# Reading a nanobody interface with the protease Prp

The target is Prp, a ribosomal processing cysteine protease from the Terrabacteria group of bacteria. Its binding site here spans helix, strand and loop, and the binder is a nanobody, numbered sequentially along its chain. Every structure and binding effect below, however plausible, is computed rather than measured.

Target sequence: MTTYYIERKTNEALIEVKGHAGCGTSGHDIVCAAISMACQMTANLIDKLDLRYNILDLVCEEGYFRLQVKTDNHVVLGIFDNLEEHLIELHSQYPKYLKMKK

Starting nanobody: QVQLQESGGGLVQAGGSLRLSCAASGSGFRINEMGWYRQAPGKEREFVAAIRSGGRTKYADSVKGRFTISRDNAKNTVYLQMNSLKPEDTAVYYCAVLARRLYLNLYWGQGTQVTVSS

The predicted pose of the binder on its target:
Amino acid sequence: MTTYYIERKTNEALIEVKGHAGCGTSGHDIVCAAISMACQMTANLIDKLDLRYNILDLVCEEGYFRLQVKTDNHVVLGIFDNLEEHLIELHSQYPKYLKMKK
Amino acid sequence: QVQLQESGGGLVQAGGSLRLSCAASGSGFRINEMGWYRQAPGKEREFVAAIRSGGRTKYADSVKGRFTISRDNAKNTVYLQMNSLKPEDTAVYYCAVLARRLYLNLYWGQGTQVTVSS
Repeated sequence: MTTYYIERKTNEALIEVKGHAGCGTSGHDIVCAAISMACQMTANLIDKLDLRYNILDLVCEEGYFRLQVKTDNHVVLGIFDNLEEHLIELHSQYPKYLKMKK
Repeated sequence: QVQLQESGGGLVQAGGSLRLSCAASGSGFRINEMGWYRQAPGKEREFVAAIRSGGRTKYADSVKGRFTISRDNAKNTVYLQMNSLKPEDTAVYYCAVLARRLYLNLYWGQGTQVTVSS
């Protein structure tokens, strides 16, 4: 079981993913692999686009991912939204593997 | 993991200079970027300066022309030369290192106080 939590403020957004998946995964199922890759690609993409200074915090471990970003840059906001949309999709299709933390 | 050792903060008169240092230690990591952020009491942490592994630099507008970032790749150390200091530069300065071991992470130093008296 992996959980994800999303918090949005006026100019900031936070995502936290933990459990069997994070940046790395202890699980070997397709859902854990998808979560892990989505988290890593999101963080890597912000850096590759030279938008790193919008990252307020980034923690990447096996079974854990935390990304906090400034969202007043529309590209960073779009990248963050893309990760959220994919996690919502995975939750919808695989509710036993991924759950939203309220 | 990657550990960061900061030094060089202190008290200085307006118009003075300070040089901050931050050494990254550990094994099995590759640095993408080293930089500095600062946080004054009651304010959000803000970007100051960064230097990429390829040497490209970036500065906040408020410090351009006064601060110079540089690095020693052999020692994995970043330096911030702060000249023409103003009271508004007073803050805790944090070293920030974006590096990959297995995954990309942002590592933070403990912070060093810089106080600029008028």

At the outset, the nanobody's CDR3 lies along the target's Leu58 and Cys60, while CDR1 and CDR2 form salt bridges with the target's Asp47, Asp50 and Arg52. Both chains have an arginine at 52, so watch whose is meant. All mutations are in the nanobody, and each mutant is built on the best design so far, the incumbent.

## Mutant 1

Would the R52L, R56Q, L106V mutant bind more weakly than the incumbent, or more strongly?

Prediction: Far more weakly, most likely. The CDR2 arginines bridge to the target's Asp47 and Asp50, which neutral replacements cannot do, and valine shortens the side chain resting on the target's Leu58. No reliable pose emerges, so the new contacts are unknown.

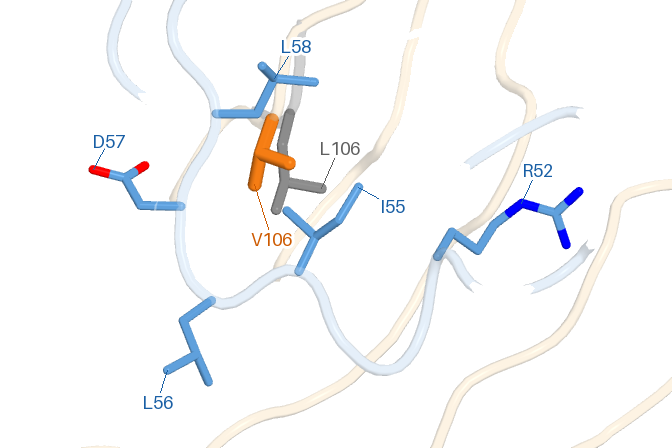
L106V near the target's Arg52 and Leu58, with the old side chain gray, the new one orange and target residues blue. The close-ups each come from a single predicted structure, whose polar contacts are dashed; the text counts only contacts that most of the models share.

## Mutant 2

What does Y103D do to affinity?

Prediction: It reduces it sharply, leaving no dependable pose. In CDR3, Tyr103 lies against the target's Cys23, Gly24, Gln40, Cys60 and Glu61. Aspartate presumably covers too little of this patch and brings negative charge near Glu61.

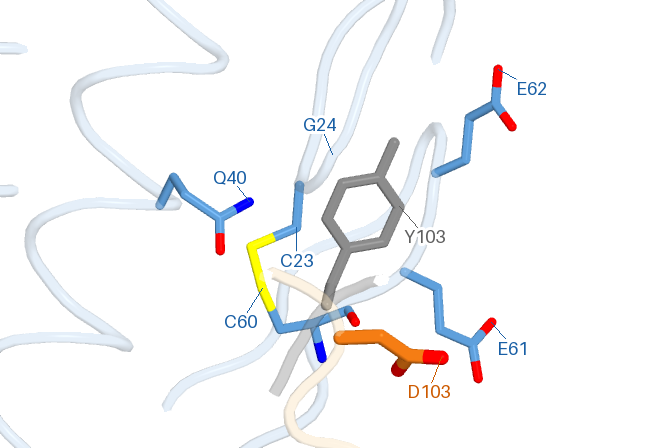
Y103D with the target's Cys23, Gln40, Cys60 and Glu61.

## Mutant 3

What is the likely effect of E33Q, Y103W, N105M and L106Y?

Prediction: A large loss in binding. Glutamine cannot keep Glu33's salt bridge to the target's Arg52, and methionine lacks the amide of Asn105, which hydrogen-bonds to the target's Cys60 backbone. Two larger rings also need room. With the pose uncertain, no single cause stands out.

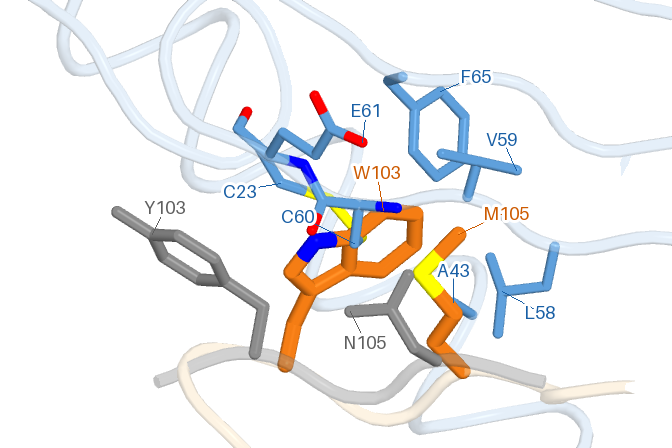
Y103W and N105M, overlaid on the earlier pose, near the target's Cys23, Val59 and Cys60.

## Mutant 4

Do N32W, L98D, Y103F and L104N improve or worsen binding?

Prediction: They worsen it greatly, and the complex cannot be placed with confidence. The binder's Asn32, Leu98 and Leu104 all touch the target's Asp47. Aspartate at 98 might repel that residue, but four simultaneous changes obscure the cause.

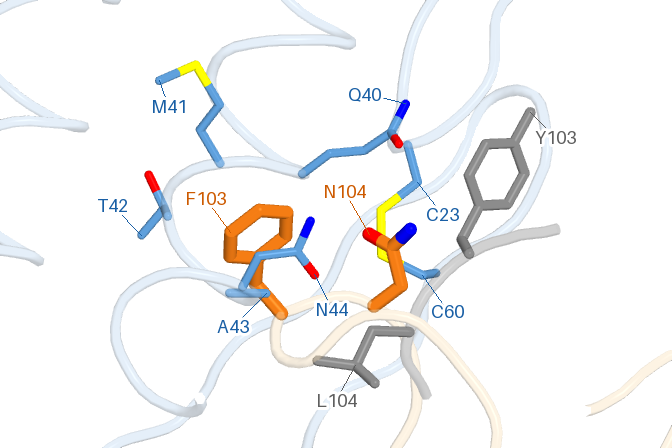
Y103F and L104N, overlaid on the earlier pose, near the target's Cys23, Gln40 and Ala43.

## Mutant 5

Does the N32S, A96W, Y103L, L106F mutant bind less or more avidly than the incumbent?

Prediction: Much less avidly, with no trustworthy pose. Ala96 in CDR3 only grazes the target's Arg52, and tryptophan may not fit there. Position 103 also loses its ring, while 106 gains one.

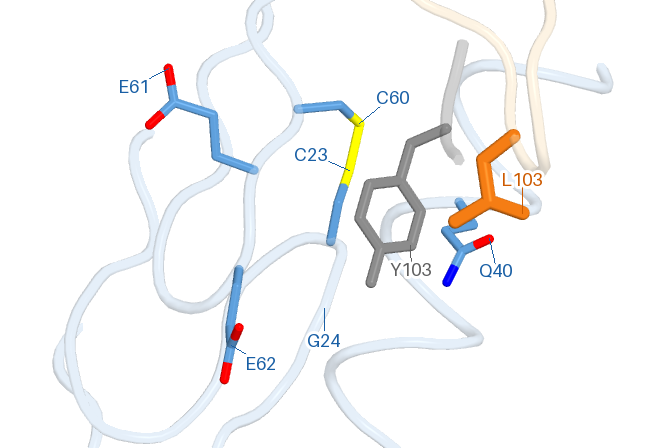
Y103L, overlaid on the earlier pose, with the target's Cys23, Gln40 and Cys60.

## Mutant 6

Would R52K, L98F, Y103R and L106K make binding weaker or stronger?

Prediction: Much weaker, most likely. The binder's Leu106 rests on the target's Arg52 and Leu58, so lysine there could put a charge beside a like charge and a nonpolar surface. Arginine also displaces the ring at 103. Without a settled pose, these remain guesses.

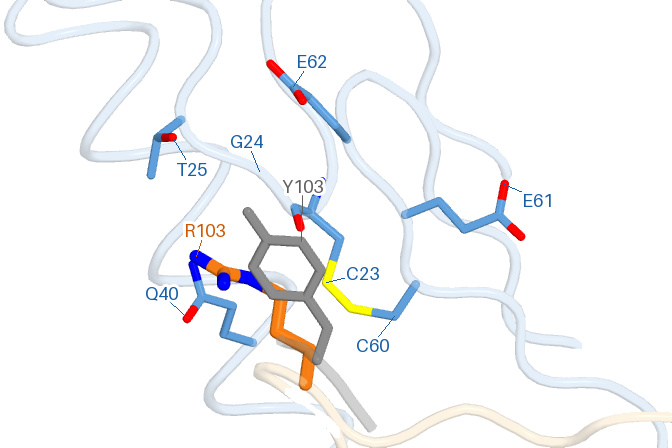
Y103R with the target's Cys23, Cys60 and Glu61.

## Mutant 7

What do R56K, K58A, L98F and N105I do to affinity?

Prediction: They reduce it steeply, and the pose is unresolved. Alanine removes most of the CDR2 side chain lying on the target's Tyr53, and isoleucine cannot offer a side-chain hydrogen bond to the target's Cys60. Either could contribute, as could the other two mutations.

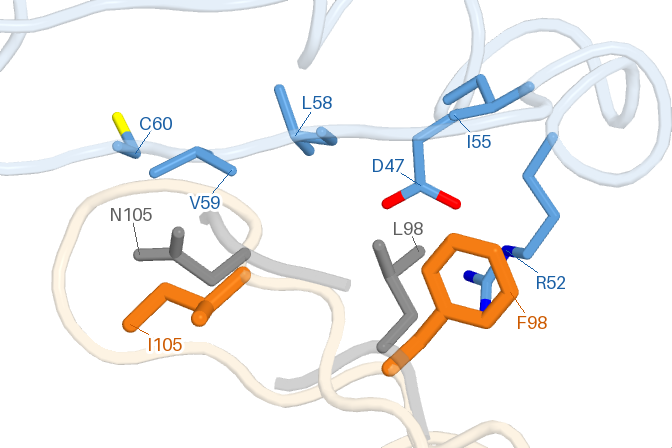
L98F and N105I near the target's Asp47, Arg52 and Cys60.

## Mutant 8

What is the likely effect of L102R?

Prediction: A gain in binding, making this the new incumbent. Neither leucine nor arginine at this CDR3 position touches the target consistently. Elsewhere, the framework's Trp108 gains a hydrogen bond to the target's Asp57. A shifted loop or longer-range attraction to the acidic surface is possible, but direct contacts at 102 offer no explanation.

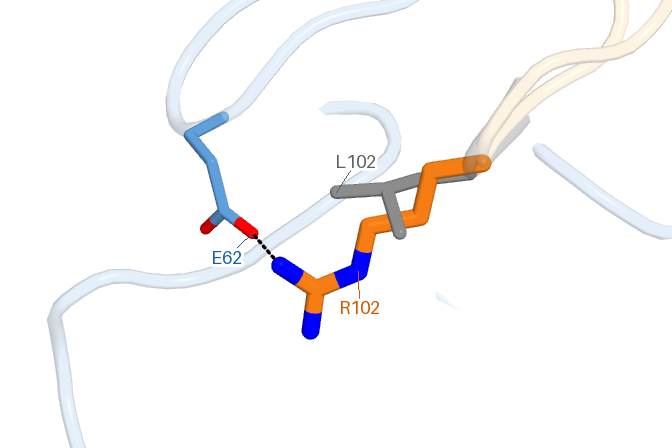
L102R with the target's Glu62.

## Mutant 9

Do R52Y, L98F and L106F improve or worsen binding?

Prediction: They worsen it considerably. The binder's Tyr52 trades a salt bridge with the target's Asp47 for a hydrogen bond to Asp50. Both phenylalanines reach the target's Ile55 and Leu58, but position 106 loses its backbone hydrogen bond to Leu58, and the framework's Tyr37 lets go of the target's Arg52. The added bulk may disturb the fit.

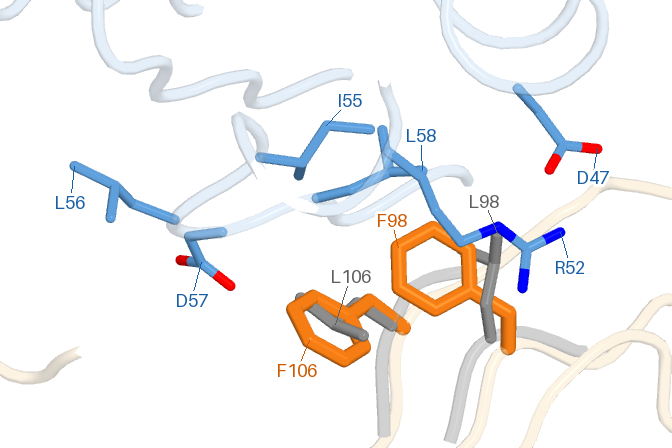
L106F and L98F near the target's Arg52, Ile55 and Leu58.

## Mutant 10

Does the L106I mutant bind less or more avidly than the incumbent?

Prediction: About equally avidly, so the incumbent stays. Isoleucine exchanges contacts with the target's Arg52 and Asp57 for one with Ile55. It keeps both the packing and the backbone hydrogen bond with the target's Leu58, which may be what matters.

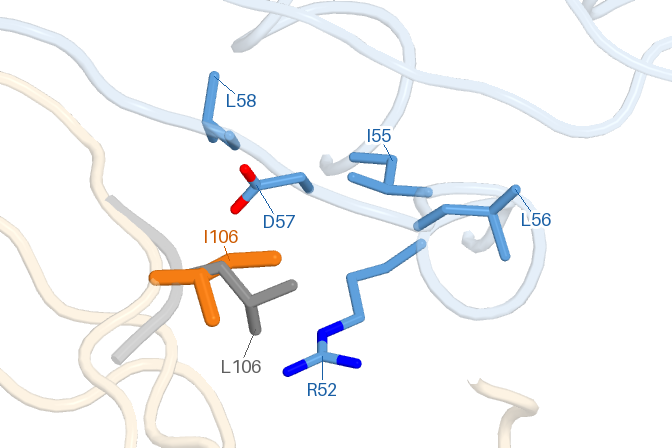
L106I with the target's Ile55, Asp57 and Leu58.

## Mutant 11

Would the Y103F mutant bind more weakly than the incumbent, or more strongly?

Prediction: Probably neither, and the incumbent stands. Phenylalanine covers the same patch and also touches the target's Glu61. Recalling Y103D, we can infer that the ring matters and the hydroxyl is dispensable.

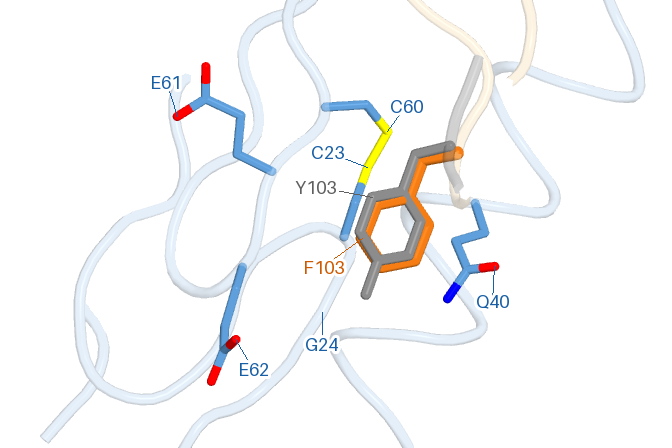
Y103F with the target's Cys23, Gly24, Cys60 and Glu61.

## Mutant 12

What do K58H, Y103F and L106I do to affinity?

Prediction: They raise it, and all three carry forward. The binder's His58 keeps lysine's contact with the target's Tyr53 while adding packing and a hydrogen bond with Asp50. The other two mutations are neutral singly, which points toward histidine, though the combination could be responsible.

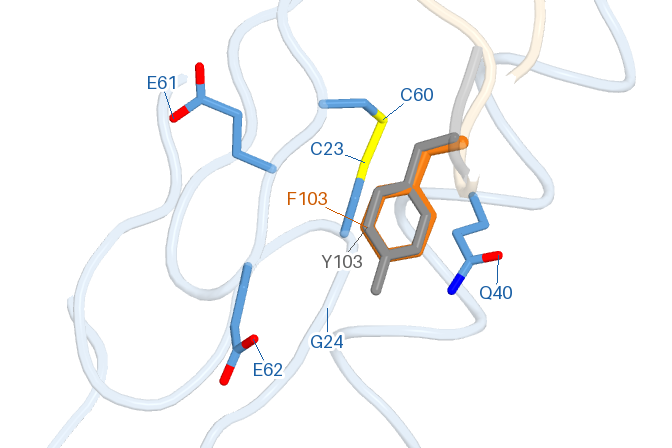
Y103F in this mutant, with the target's Cys23, Gln40 and Cys60.

## Mutant 13

What is the likely effect of L104M?

Prediction: A loss in binding, so leucine stays. Methionine retains this CDR3 position's contact with the target's Asp47 and adds Ala43. The contacts do not explain the loss, although a more flexible chain may cost more to hold still.

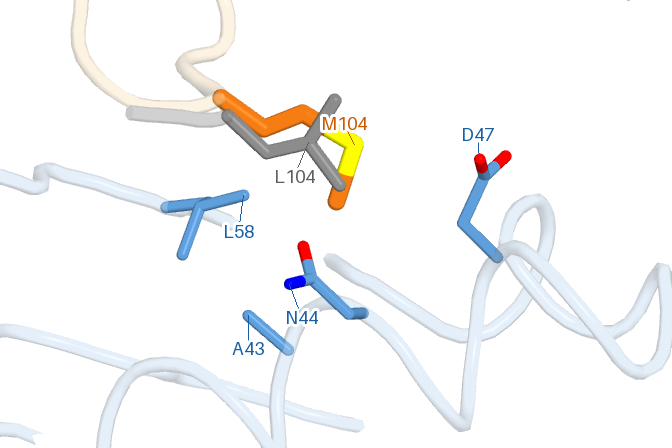
L104M with the target's Ala43 and Asp47.

## Mutant 14

Do E33D, R52K, H58K and L98W improve or worsen binding?

Prediction: They improve it, giving a new incumbent. Trp98 lies on the target's Arg52 and Tyr53, where leucine met Asp47 and Arg52. Asp33 keeps the salt bridge to that arginine, hydrogen-bonds to Tyr53 and escapes glutamate's closeness to the target's Asp50. The binder's Asn32 switches its hydrogen bond from the target's Asp47 to Arg52.

There are costs: the binder's Lys52 loses both salt bridges and sits near the target's Arg52, and restoring Lys58 gives up histidine's bond to Asp50. A better fit around the target's Arg52 and Tyr53 seemingly outweighs them, though no one mutation can claim the credit.

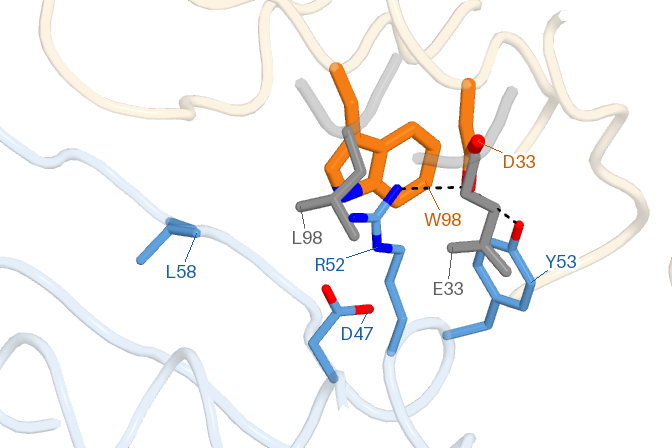
L98W and E33D with the target's Asp47, Arg52 and Tyr53.

## Mutant 15

Does the N32G, D33A, F103I, I106E mutant bind less or more avidly than the incumbent?

Prediction: Far less avidly, and no credible pose remains. Glycine and alanine strip away the CDR1 side chains that hold the target's Arg52. The ring at 103 goes too, and glutamate at 106 would face the target's acidic Asp57 and nonpolar Leu58.

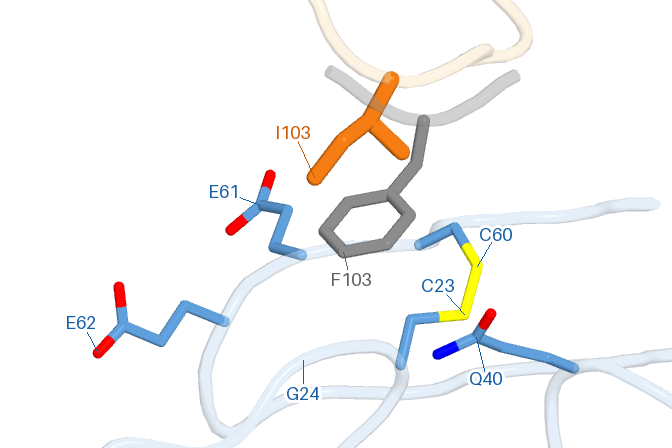
F103I, overlaid on the earlier pose, with the target's Cys23, Gln40 and Cys60.

## Mutant 16

Would D33E, W98L and F103Y make binding weaker or stronger?

Prediction: Much weaker, most likely. Tyr103 keeps the same contacts, so suspicion falls on the other two mutations. Both positions lose the target's Tyr53, and Glu33 again approaches the target's Asp50. The binder's Lys52 and Arg56 gain salt bridges to Asp50, evidently without compensating.

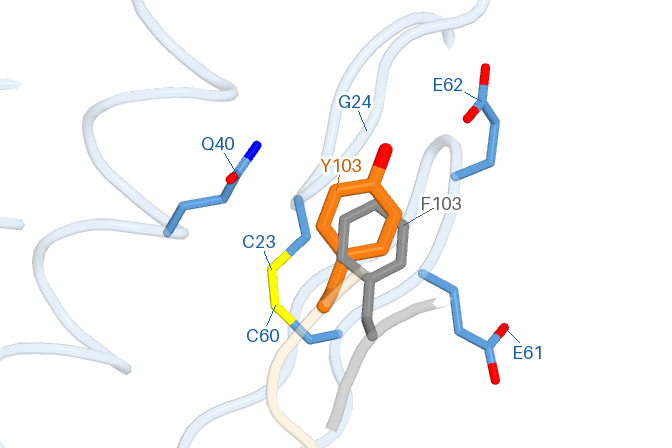
F103Y with the target's Cys23, Gln40, Cys60 and Glu61.

## Mutant 17

What does W98Y do to affinity?

Prediction: It reduces it greatly. Tyrosine packs against the target's Arg52 and hydrogen-bonds to its backbone, but misses Tyr53. The hydrogen bonds from the binder's Asn32 and Asp33 to those two residues vanish, while salt bridges to the target's Asp50 reappear. This lone mutation suggests that tryptophan's broader ring supports the surrounding network.

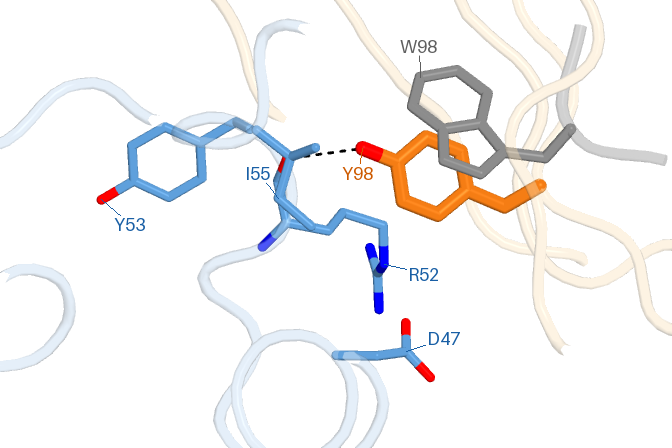
W98Y with the target's Arg52 and Tyr53.

## What this target wants

The best design is mutant 14, predicted to bind far better than the start, with a confidently modelled interface. It carries E33D, R52K, L98W, L102R, Y103F and L106I.

Final nanobody: QVQLQESGGGLVQAGGSLRLSCAASGSGFRINDMGWYRQAPGKEREFVAAIKSGGRTKYADSVKGRFTISRDNAKNTVYLQMNSLKPEDTAVYYCAVWARRRFLNIYWGQGTQVTVSS

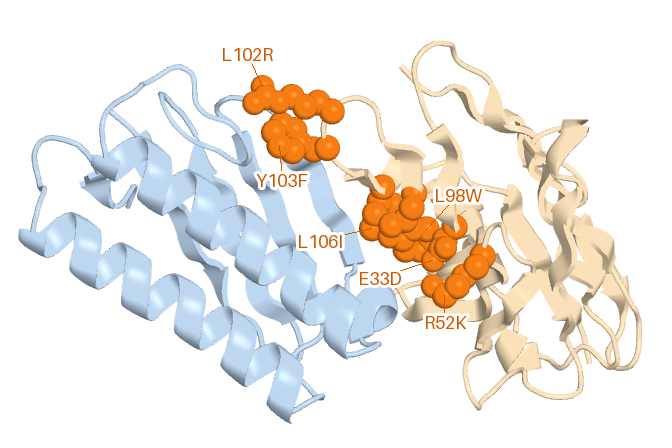
The final complex, with the target pale blue, the binder pale orange and side chains that differ from the start as orange spheres.

The predictions favor a binder that grips the target's helical Arg52 and Tyr53 with tryptophan at 98, supported by a short acid at 33 and asparagine at 32. They favor phenylalanine or tyrosine at 103 over the target's Cys23 and Cys60. Along the target's strand, they favor leucine or isoleucine at 106, preserving the backbone bond to Leu58, with the binder's Asn105 and Trp108 bonding to Cys60 and Asp57. Arginine is preferred to leucine at 102, and leucine to methionine at 104, for reasons less clear.

The predictions argue against aspartate at 103 and tyrosine at 98. Charged or aromatic residues at 106 also look risky, though they appear only alongside other mutations. Extra salt bridges to the target's Asp50 appear to be a poor exchange for the hold on its Arg52 and Tyr53.